Editing a minibinder against an RNA polymerase sigma factor

Target sequence: MAMTPFQQVLDAHRDLVWRVCVAAAGRNDADDCFQETWLAALRAYPRLDDGANVRAWLVTIAQRKAIDAHRGRARRPVAAGELPDAPAPARPESDDGLWDAVRALPPGQRAAITLRYAGDLRPREVAQALGISDEAARRRIADGLKSLRLEVQPT

Starting binder: NRIEREYKRLIKLVKEEIEEFKEEKKELMKSKKIKEGEKEKVLKELIEETKLEIKLGISIFESIASFDGNGLKGLSEGLKEFVKDVLR

Here is the predicted structure of the unmutated complex.
Amino acid sequence: MAMTPFQQVLDAHRDLVWRVCVAAAGRNDADDCFQETWLAALRAYPRLDDGANVRAWLVTIAQRKAIDAHRGRARRPVAAGELPDAPAPARPESDDGLWDAVRALPPGQRAAITLRYAGDLRPREVAQALGISDEAARRRIADGLKSLRLEVQPT
Amino acid sequence: NRIEREYKRLIKLVKEEIEEFKEEKKELMKSKKIKEGEKEKVLKELIEETKLEIKLGISIFESIASFDGNGLKGLSEGLKEFVKDVLR
Repeated sequence: MAMTPFQQVLDAHRDLVWRVCVAAAGRNDADDCFQETWLAALRAYPRLDDGANVRAWLVTIAQRKAIDAHRGRARRPVAAGELPDAPAPARPESDDGLWDAVRALPPGQRAAITLRYAGDLRPREVAQALGISDEAARRRIADGLKSLRLEVQPT
Repeated sequence: NRIEREYKRLIKLVKEEIEEFKEEKKELMKSKKIKEGEKEKVLKELIEETKLEIKLGISIFESIASFDGNGLKGLSEGLKEFVKDVLR
């Protein structure tokens, strides 16, 4: 009946949550996403059901916080500081561009790809996390991958 | 330390994706429901999907490595070459 101490949950899953935040929120928002995820998890942990899939639960929180961070940033006026941070001394448009494309997917596909490939959730676990059928989760994953091949993958 | 753990996870991911590809290819080649000419098309799509799944994992690793500013870029480059050879 004793719940695992939350510190042990944090230590066991720190890398997982960080990975999801980096992938889903991107470079500028990953730290805030990480902190917000653990705060939300801590607050909800006492009510977590016995036998819950803790990994899927954490990944779901992290993905939701990544969406919140991205939307807050997208709405913010650009006038904060030097105007042409826009052509930032850019990283080459390489594998970082791939997760930029994931973040631009329709919300359902974005969530499914993130949970599957950053969160290491199996399609059934993705379905449970999103509250959809196994078939719907597999379709969102497949459609997301197809969109990524057509939008980002030249040859 | 975290970079090394993420690299080990990436290696495991790549191995699992390649093994899954091999099983799917084996099942495709044994299928009697798909015509032989269509099998080549389905195989090409499977290869490209597998490559994309692996690229998603590599991209995450490179993003994490760049946060820590360490010199682990060479590790992902070697892995990219390995994957190209296996999925030819």

The target is a sigma factor from the Terrabacteria group, possibly a single domain. Its largely helical site includes hydrophobic Trp18, Leu98, Trp99, Leu145 and Leu148 and charged Asp15, Arg19, Asp120 and Arg149. All structures and binding effects here are computed, not observed. Each mutant is compared with the template, the best design so far. Edited residues are the binder's, and the partners they touch are the target's.

Problem: Glu6, in helix 1, forms a salt bridge with Arg19 near Asp15. Loop residue Phe67 packs against Trp18, Val22, Arg27 and Ala30. Does binding survive Glu6→Asp and Phe67→Leu intact?

Solution: No, it is predicted to weaken greatly, and no reliable complex emerges. Shorter aspartate may miss Arg19, or leucine may cover too little surface.

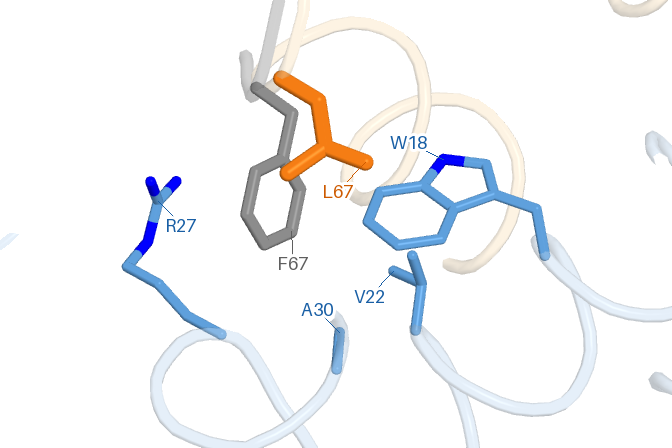
Phe67→Leu overlaid on the template's pose near Trp18 and Val22, with the old side chain gray, the new orange and target residues blue. The close-ups each come from a single predicted structure, whose polar contacts are dashed; the text goes by what most predictions agree on, which may be fewer bonds.

Problem: In helix 2, Ser59 hydrogen-bonds to Asp95's backbone and Ser63 to Asp96. Does binding get worse or better with Ser59→Leu and Ser63→Trp?

Solution: Much worse, most likely. The binder finds no dependable placement. Both hydroxyls are gone, and the bulkier replacements may crowd the interface.

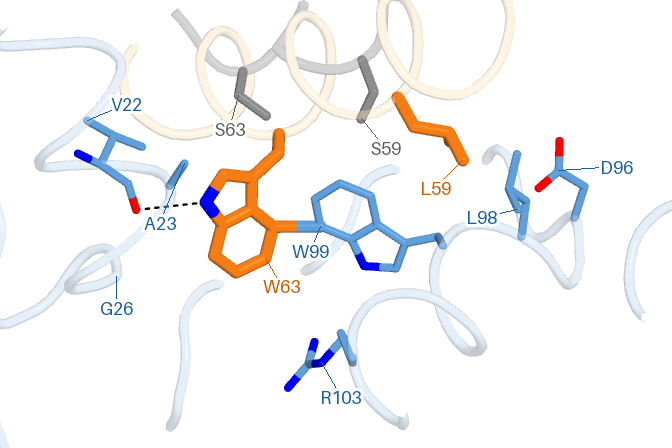
Ser63→Trp and Ser59→Leu near Val22, Asp96 and Trp99.

Problem: Arg2, in helix 1, shares Trp18 with Phe67, while helix 2's Leu52 contacts Leu98, Leu145, Leu148 and Arg149. Do Arg2→Tyr, Leu52→Asp and Phe67→His hurt or help?

Solution: They hurt badly in the prediction, leaving the pose uncertain. Burying aspartate among leucines is a plausible cause, though the other edits may contribute.

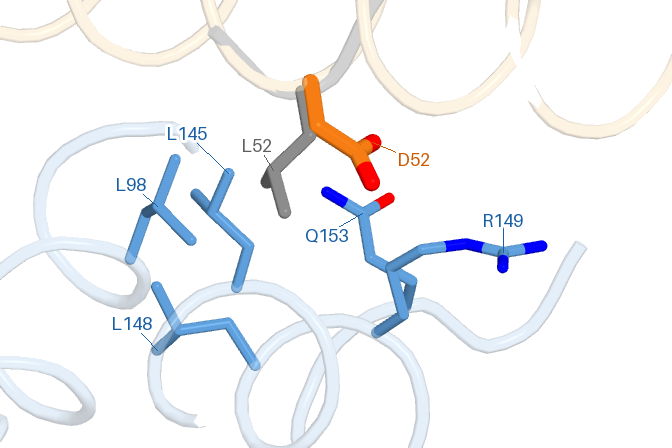
Leu52→Asp overlaid on the template's pose near Leu98, Leu145 and Leu148.

Problem: Arg2 rests on Trp18, and helix 2's Ile60 nestles among Arg19, Ala23, Trp99 and Ala118. Is the mutant with Arg2→Trp and Ile60→Glu a better binder?

Solution: No, it is predicted to be far poorer, with no trustworthy pose. Despite nearby Arg19, this mostly nonpolar pocket probably cannot compensate glutamate for losing its surrounding water.

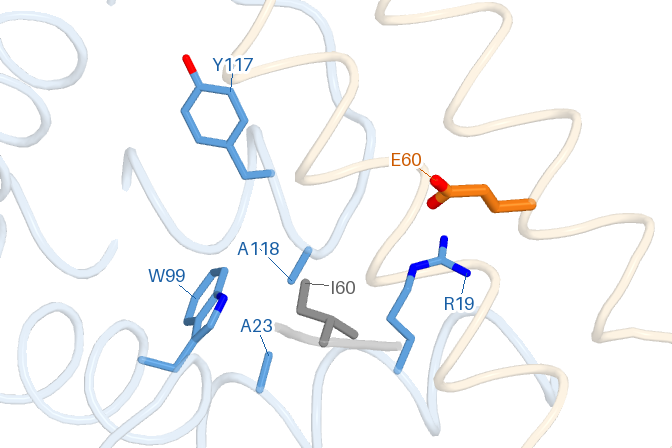
Ile60→Glu overlaid on the template's pose near Arg19, Ala23 and Trp99.

Problem: Along helix 2, Glu45 has no steady partner, Glu49 touches Leu145, and Leu52 meets the leucine cluster. Should we expect Glu45→Asp, Glu49→Asp and Leu52→Val to boost binding?

Solution: No, expect little change. Both aspartates form salt bridges with Arg149, but position 49 loses Leu145 and Val52 loses Leu98. Gains and losses may cancel, and the template stays.

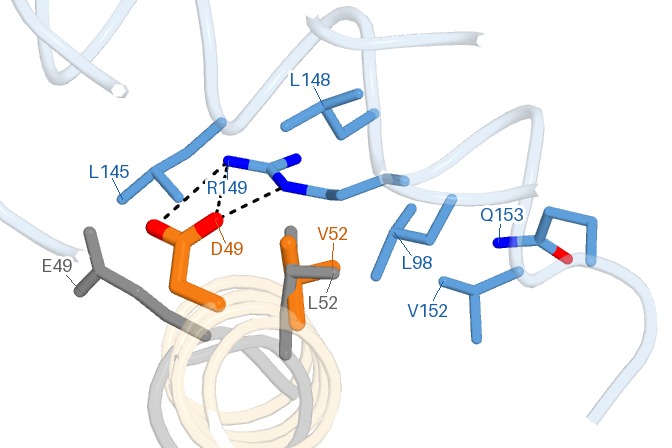
Leu52→Val and Glu49→Asp near Leu145, Leu148 and Arg149.

Problem: In helix 1, Arg5 pairs with Asp15. Arg9 lies against Arg19, hydrogen-bonds to Tyr117's backbone and forms a salt bridge with Asp120. What is the net effect of Arg5→Lys and Arg9→Leu?

Solution: A predicted net loss. Lys5 keeps its salt bridge, whereas Leu9 only grazes Arg19. Losing Arg9's polar bonds is the likelier cost.

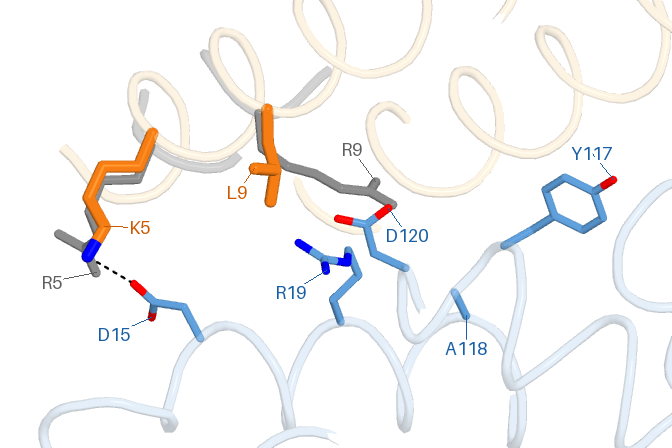
Arg9→Leu and Arg5→Lys near Asp15, Tyr117 and Asp120.

Problem: In helix 2, Lys55 brushes Leu98, and Leu56 packs against Leu98, Trp99, Tyr117 and Leu148. Does binding survive Lys55→Phe and Leu56→Glu?

Solution: No, modelled binding drops sharply, without a credible complex. A charge in this hydrophobic hollow is the natural suspect.

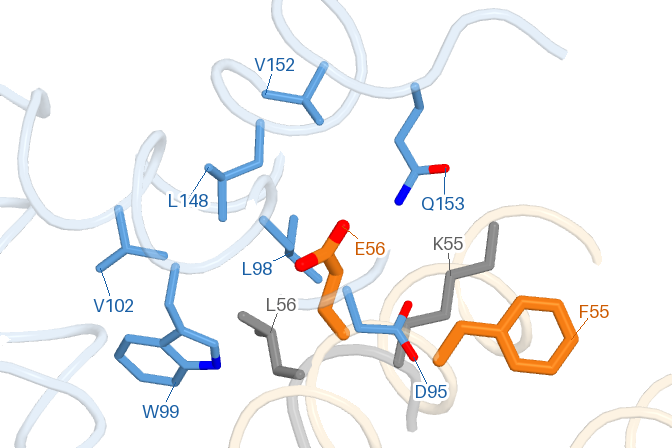
Leu56→Glu and Lys55→Phe overlaid on the template's pose near Leu98 and Trp99.

Problem: Ser59 bonds to Asp95's backbone, and Ile60 occupies the pocket between Arg19 and Trp99. Is binding worse or better with Ser59→Thr and Ile60→Leu?

Solution: Better, most likely, and this mutant becomes the template. Thr59 hydrogen-bonds to Trp99 instead, while Leu60 keeps isoleucine's partners and adds Val22. Lys55 settles onto Leu98, although Ser63 loses its bond to Asp96. Keeping each residue's chemistry while changing its shape may improve the fit, but neither edit can take sole credit.

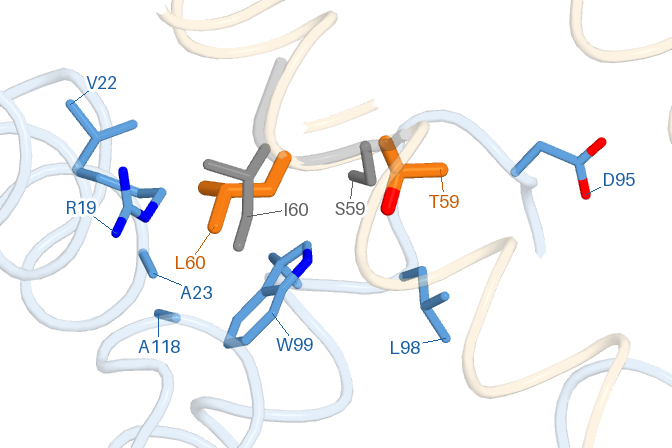
Ile60→Leu and Ser59→Thr near Val22, Asp95 and Trp99.

Problem: Thr59 bonds to Trp99, and Ser63 now only skims Val22 and Arg27. Say whether Thr59→Asn and Ser63→Val hurt or help.

Solution: Neither, by prediction, so the template stays. Asn59 bonds to Asp95's backbone and to Trp99, and Val63 packs against Val22, but Lys55 slips off Leu98. Modestly sized replacements seem tolerated here.

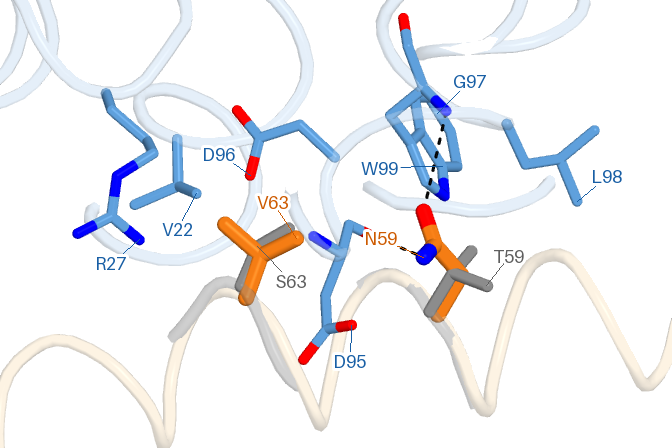
Thr59→Asn and Ser63→Val near Val22, Asp95 and Trp99.

Problem: Arg2 contacts Trp18, helix 2's Glu48 grazes Arg149, and Leu52 sits among the leucines. Do Arg2→Lys, Glu48→Asn and Leu52→Ala make a better binder?

Solution: No, a far poorer one is predicted, with no settled pose. Alanine may leave a gap that valine could still fill, though its effect is not isolated.

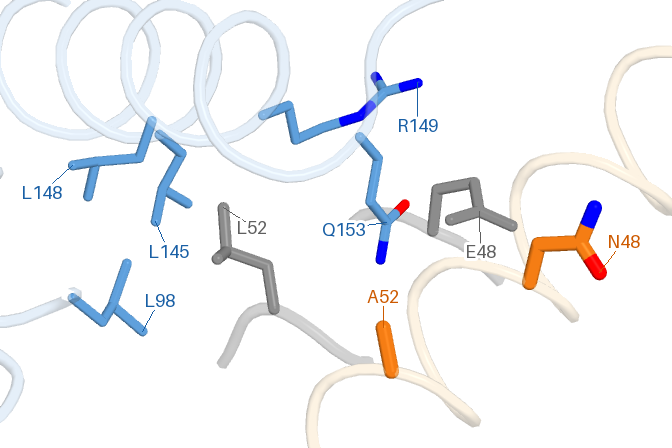
Leu52→Ala and Glu48→Asn overlaid on the template's pose near Leu148 and Arg149.

Problem: Glu6 pairs with Arg19, and Glu49 lies on Leu145. Should we expect a boost from Glu6→Trp and Glu49→Ile?

Solution: No, expect a steep decline. The binder cannot be placed reliably. Tryptophan cannot supply the salt bridge to Arg19, which may be the main loss.

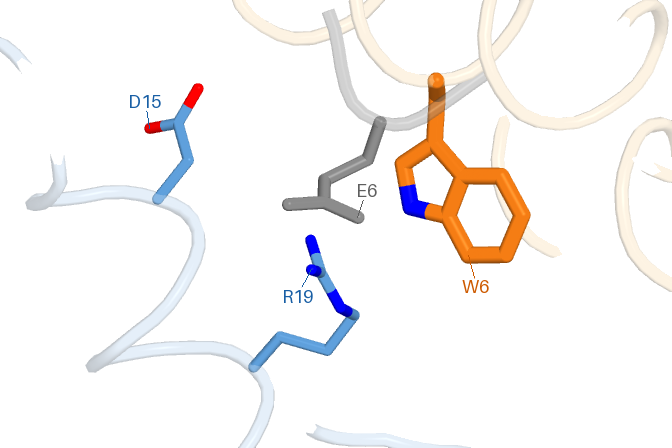
Glu6→Trp overlaid on the template's pose near Asp15 and Arg19.

Problem: Glu6 holds Arg19, while Leu56 contacts Leu98, Trp99 and Tyr117. What is the net effect of Glu6→Val and Leu56→Gln?

Solution: A large predicted loss, again without a convincing complex. One edit removes a charge pair and the other puts a polar amide into a hydrophobic hollow, so either could be responsible.

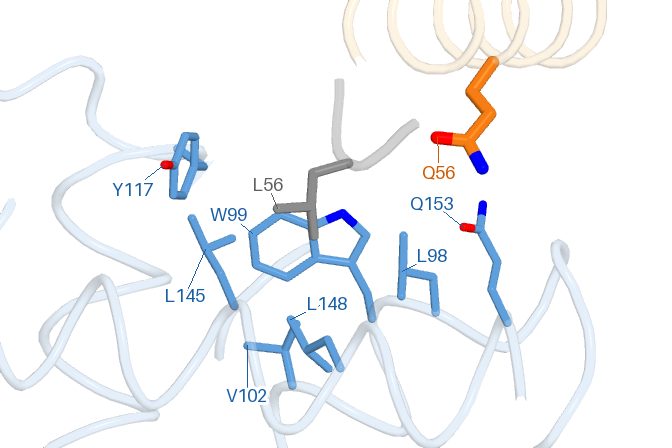
Leu56→Gln overlaid on the template's pose near Leu98, Trp99 and Tyr117.

Problem: Leu13, in helix 1, brushes Asp120, Phe67 touches Trp18 and Arg27, and helix 3's Ser76 has no steady partner. Does binding survive Leu13→Ala, Phe67→Leu and Ser76→Thr?

Solution: Yes, essentially intact in the prediction, and the template stays. Leu67 covers Trp18, Val22 and Arg27, while Ala13 and Thr76 make no lasting contact. This points to Glu6→Asp as the first mutant's problem, although the template has since changed.

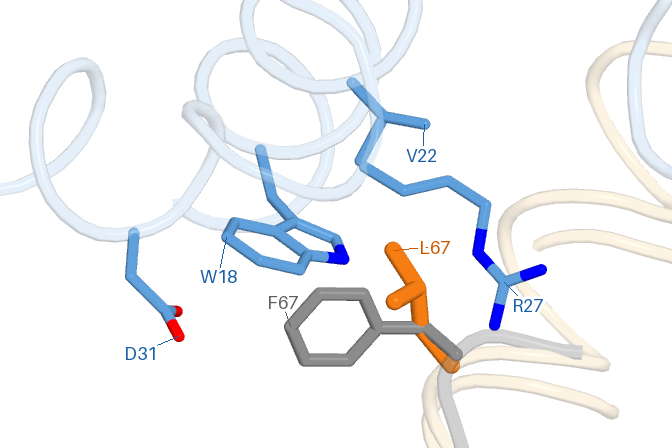
Phe67→Leu near Trp18, Val22 and Arg27.

Problem: Arg2 leans on Trp18, Leu13 just reaches Asp120, and Leu52 meets three leucines and Arg149. Does binding get worse or better with Arg2→Met, Leu13→Arg and Leu52→Val?

Solution: Better, most likely, and all three edits enter the template. Met2 keeps Trp18, and Val52 retains only Leu148 and Arg149. Arg13 gains a salt bridge with Asp120 despite like-charged Arg116 nearby. That bridge may drive the gain, but it is not tested alone.

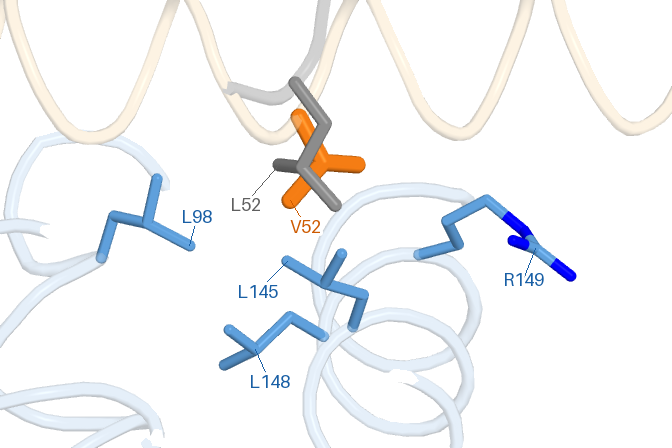
Leu52→Val near Leu148 and Arg149.

Problem: Arg9 bonds to Tyr117's backbone and Asp120. Helix 2's Glu53 hydrogen-bonds to Tyr117 and touches Leu145, and helix 3's Leu87 contacts Leu42. Do Arg9→Gln, Glu53→Met and Leu87→Met hurt or help?

Solution: They are predicted to hurt greatly. Gln9 scarcely reaches Asp120, Met53 keeps the packing without the hydrogen bond, and Met87 leaves Leu42. Arg13's added contacts with Arg116 and Tyr117 apparently cannot compensate. As with Leu9, losing arginine's bonds probably matters.

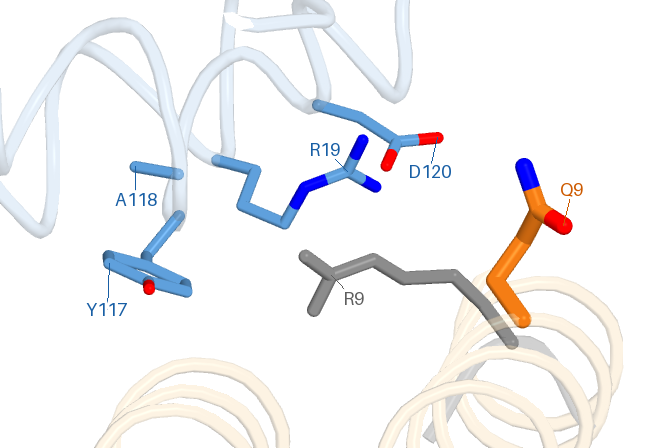
Arg9→Gln near Arg19, Tyr117 and Asp120.

Problem: Glu49 touches Leu145, while Gly57 in helix 2 and Glu77 in helix 3 lack steady partners. Do Glu49→Asp, Gly57→Gln and Glu77→Lys give a better binder?

Solution: No, mutant and template are predicted to be on par. Asp49 adds a salt bridge with Arg149, Gln57 bonds to Tyr117's backbone, and Lys77 stays unengaged. Val52 regains Leu145 as Leu60 loses Val22. The contacts do not clearly explain why the added bonds bring no gain.

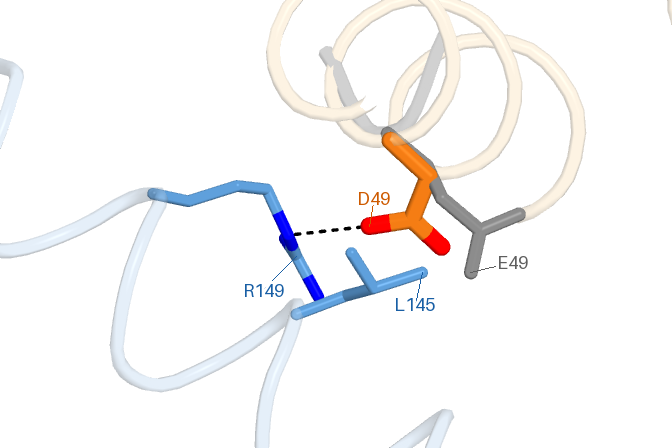
Glu49→Asp near Leu145 and Arg149.

The best design overall carries Arg2→Met, Leu13→Arg, Leu52→Val, Ser59→Thr and Ile60→Leu, and is predicted to bind better than the start.

Final binder: NMIEREYKRLIKRVKEEIEEFKEEKKELMKSKKIKEGEKEKVLKELIEETKVEIKLGITLFESIASFDGNGLKGLSEGLKEFVKDVLR

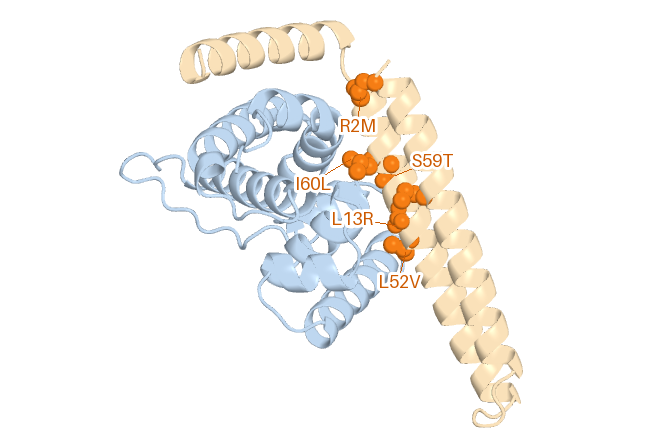
The final complex, with the target pale blue, the binder pale orange and changed side chains as orange spheres.

The predictions favor a hydrophobic face on binder helix 2: leucine or valine at 52, leucine at 56 and leucine at 60, covering the target's leucine cluster and Trp99. A small polar residue suits 59, and phenylalanine or leucine suits 67 against Trp18. Helix 3 adds largely untested packing, including Leu79 on Trp38 and Leu87 on Leu42.

They also favor complementary charges on helix 1: a positive residue at 5 for target Asp15, glutamate at 6 for Arg19, and arginines at 9 and 13 for Asp120. Extra salt bridges to Arg149 bring no evident benefit. Because edits come in groups, the warnings are inferences: avoid replacing Glu6 or Arg9, putting charged or polar groups at 52, 56 or 60, shrinking 52 to alanine, or adding bulk at both 59 and 63.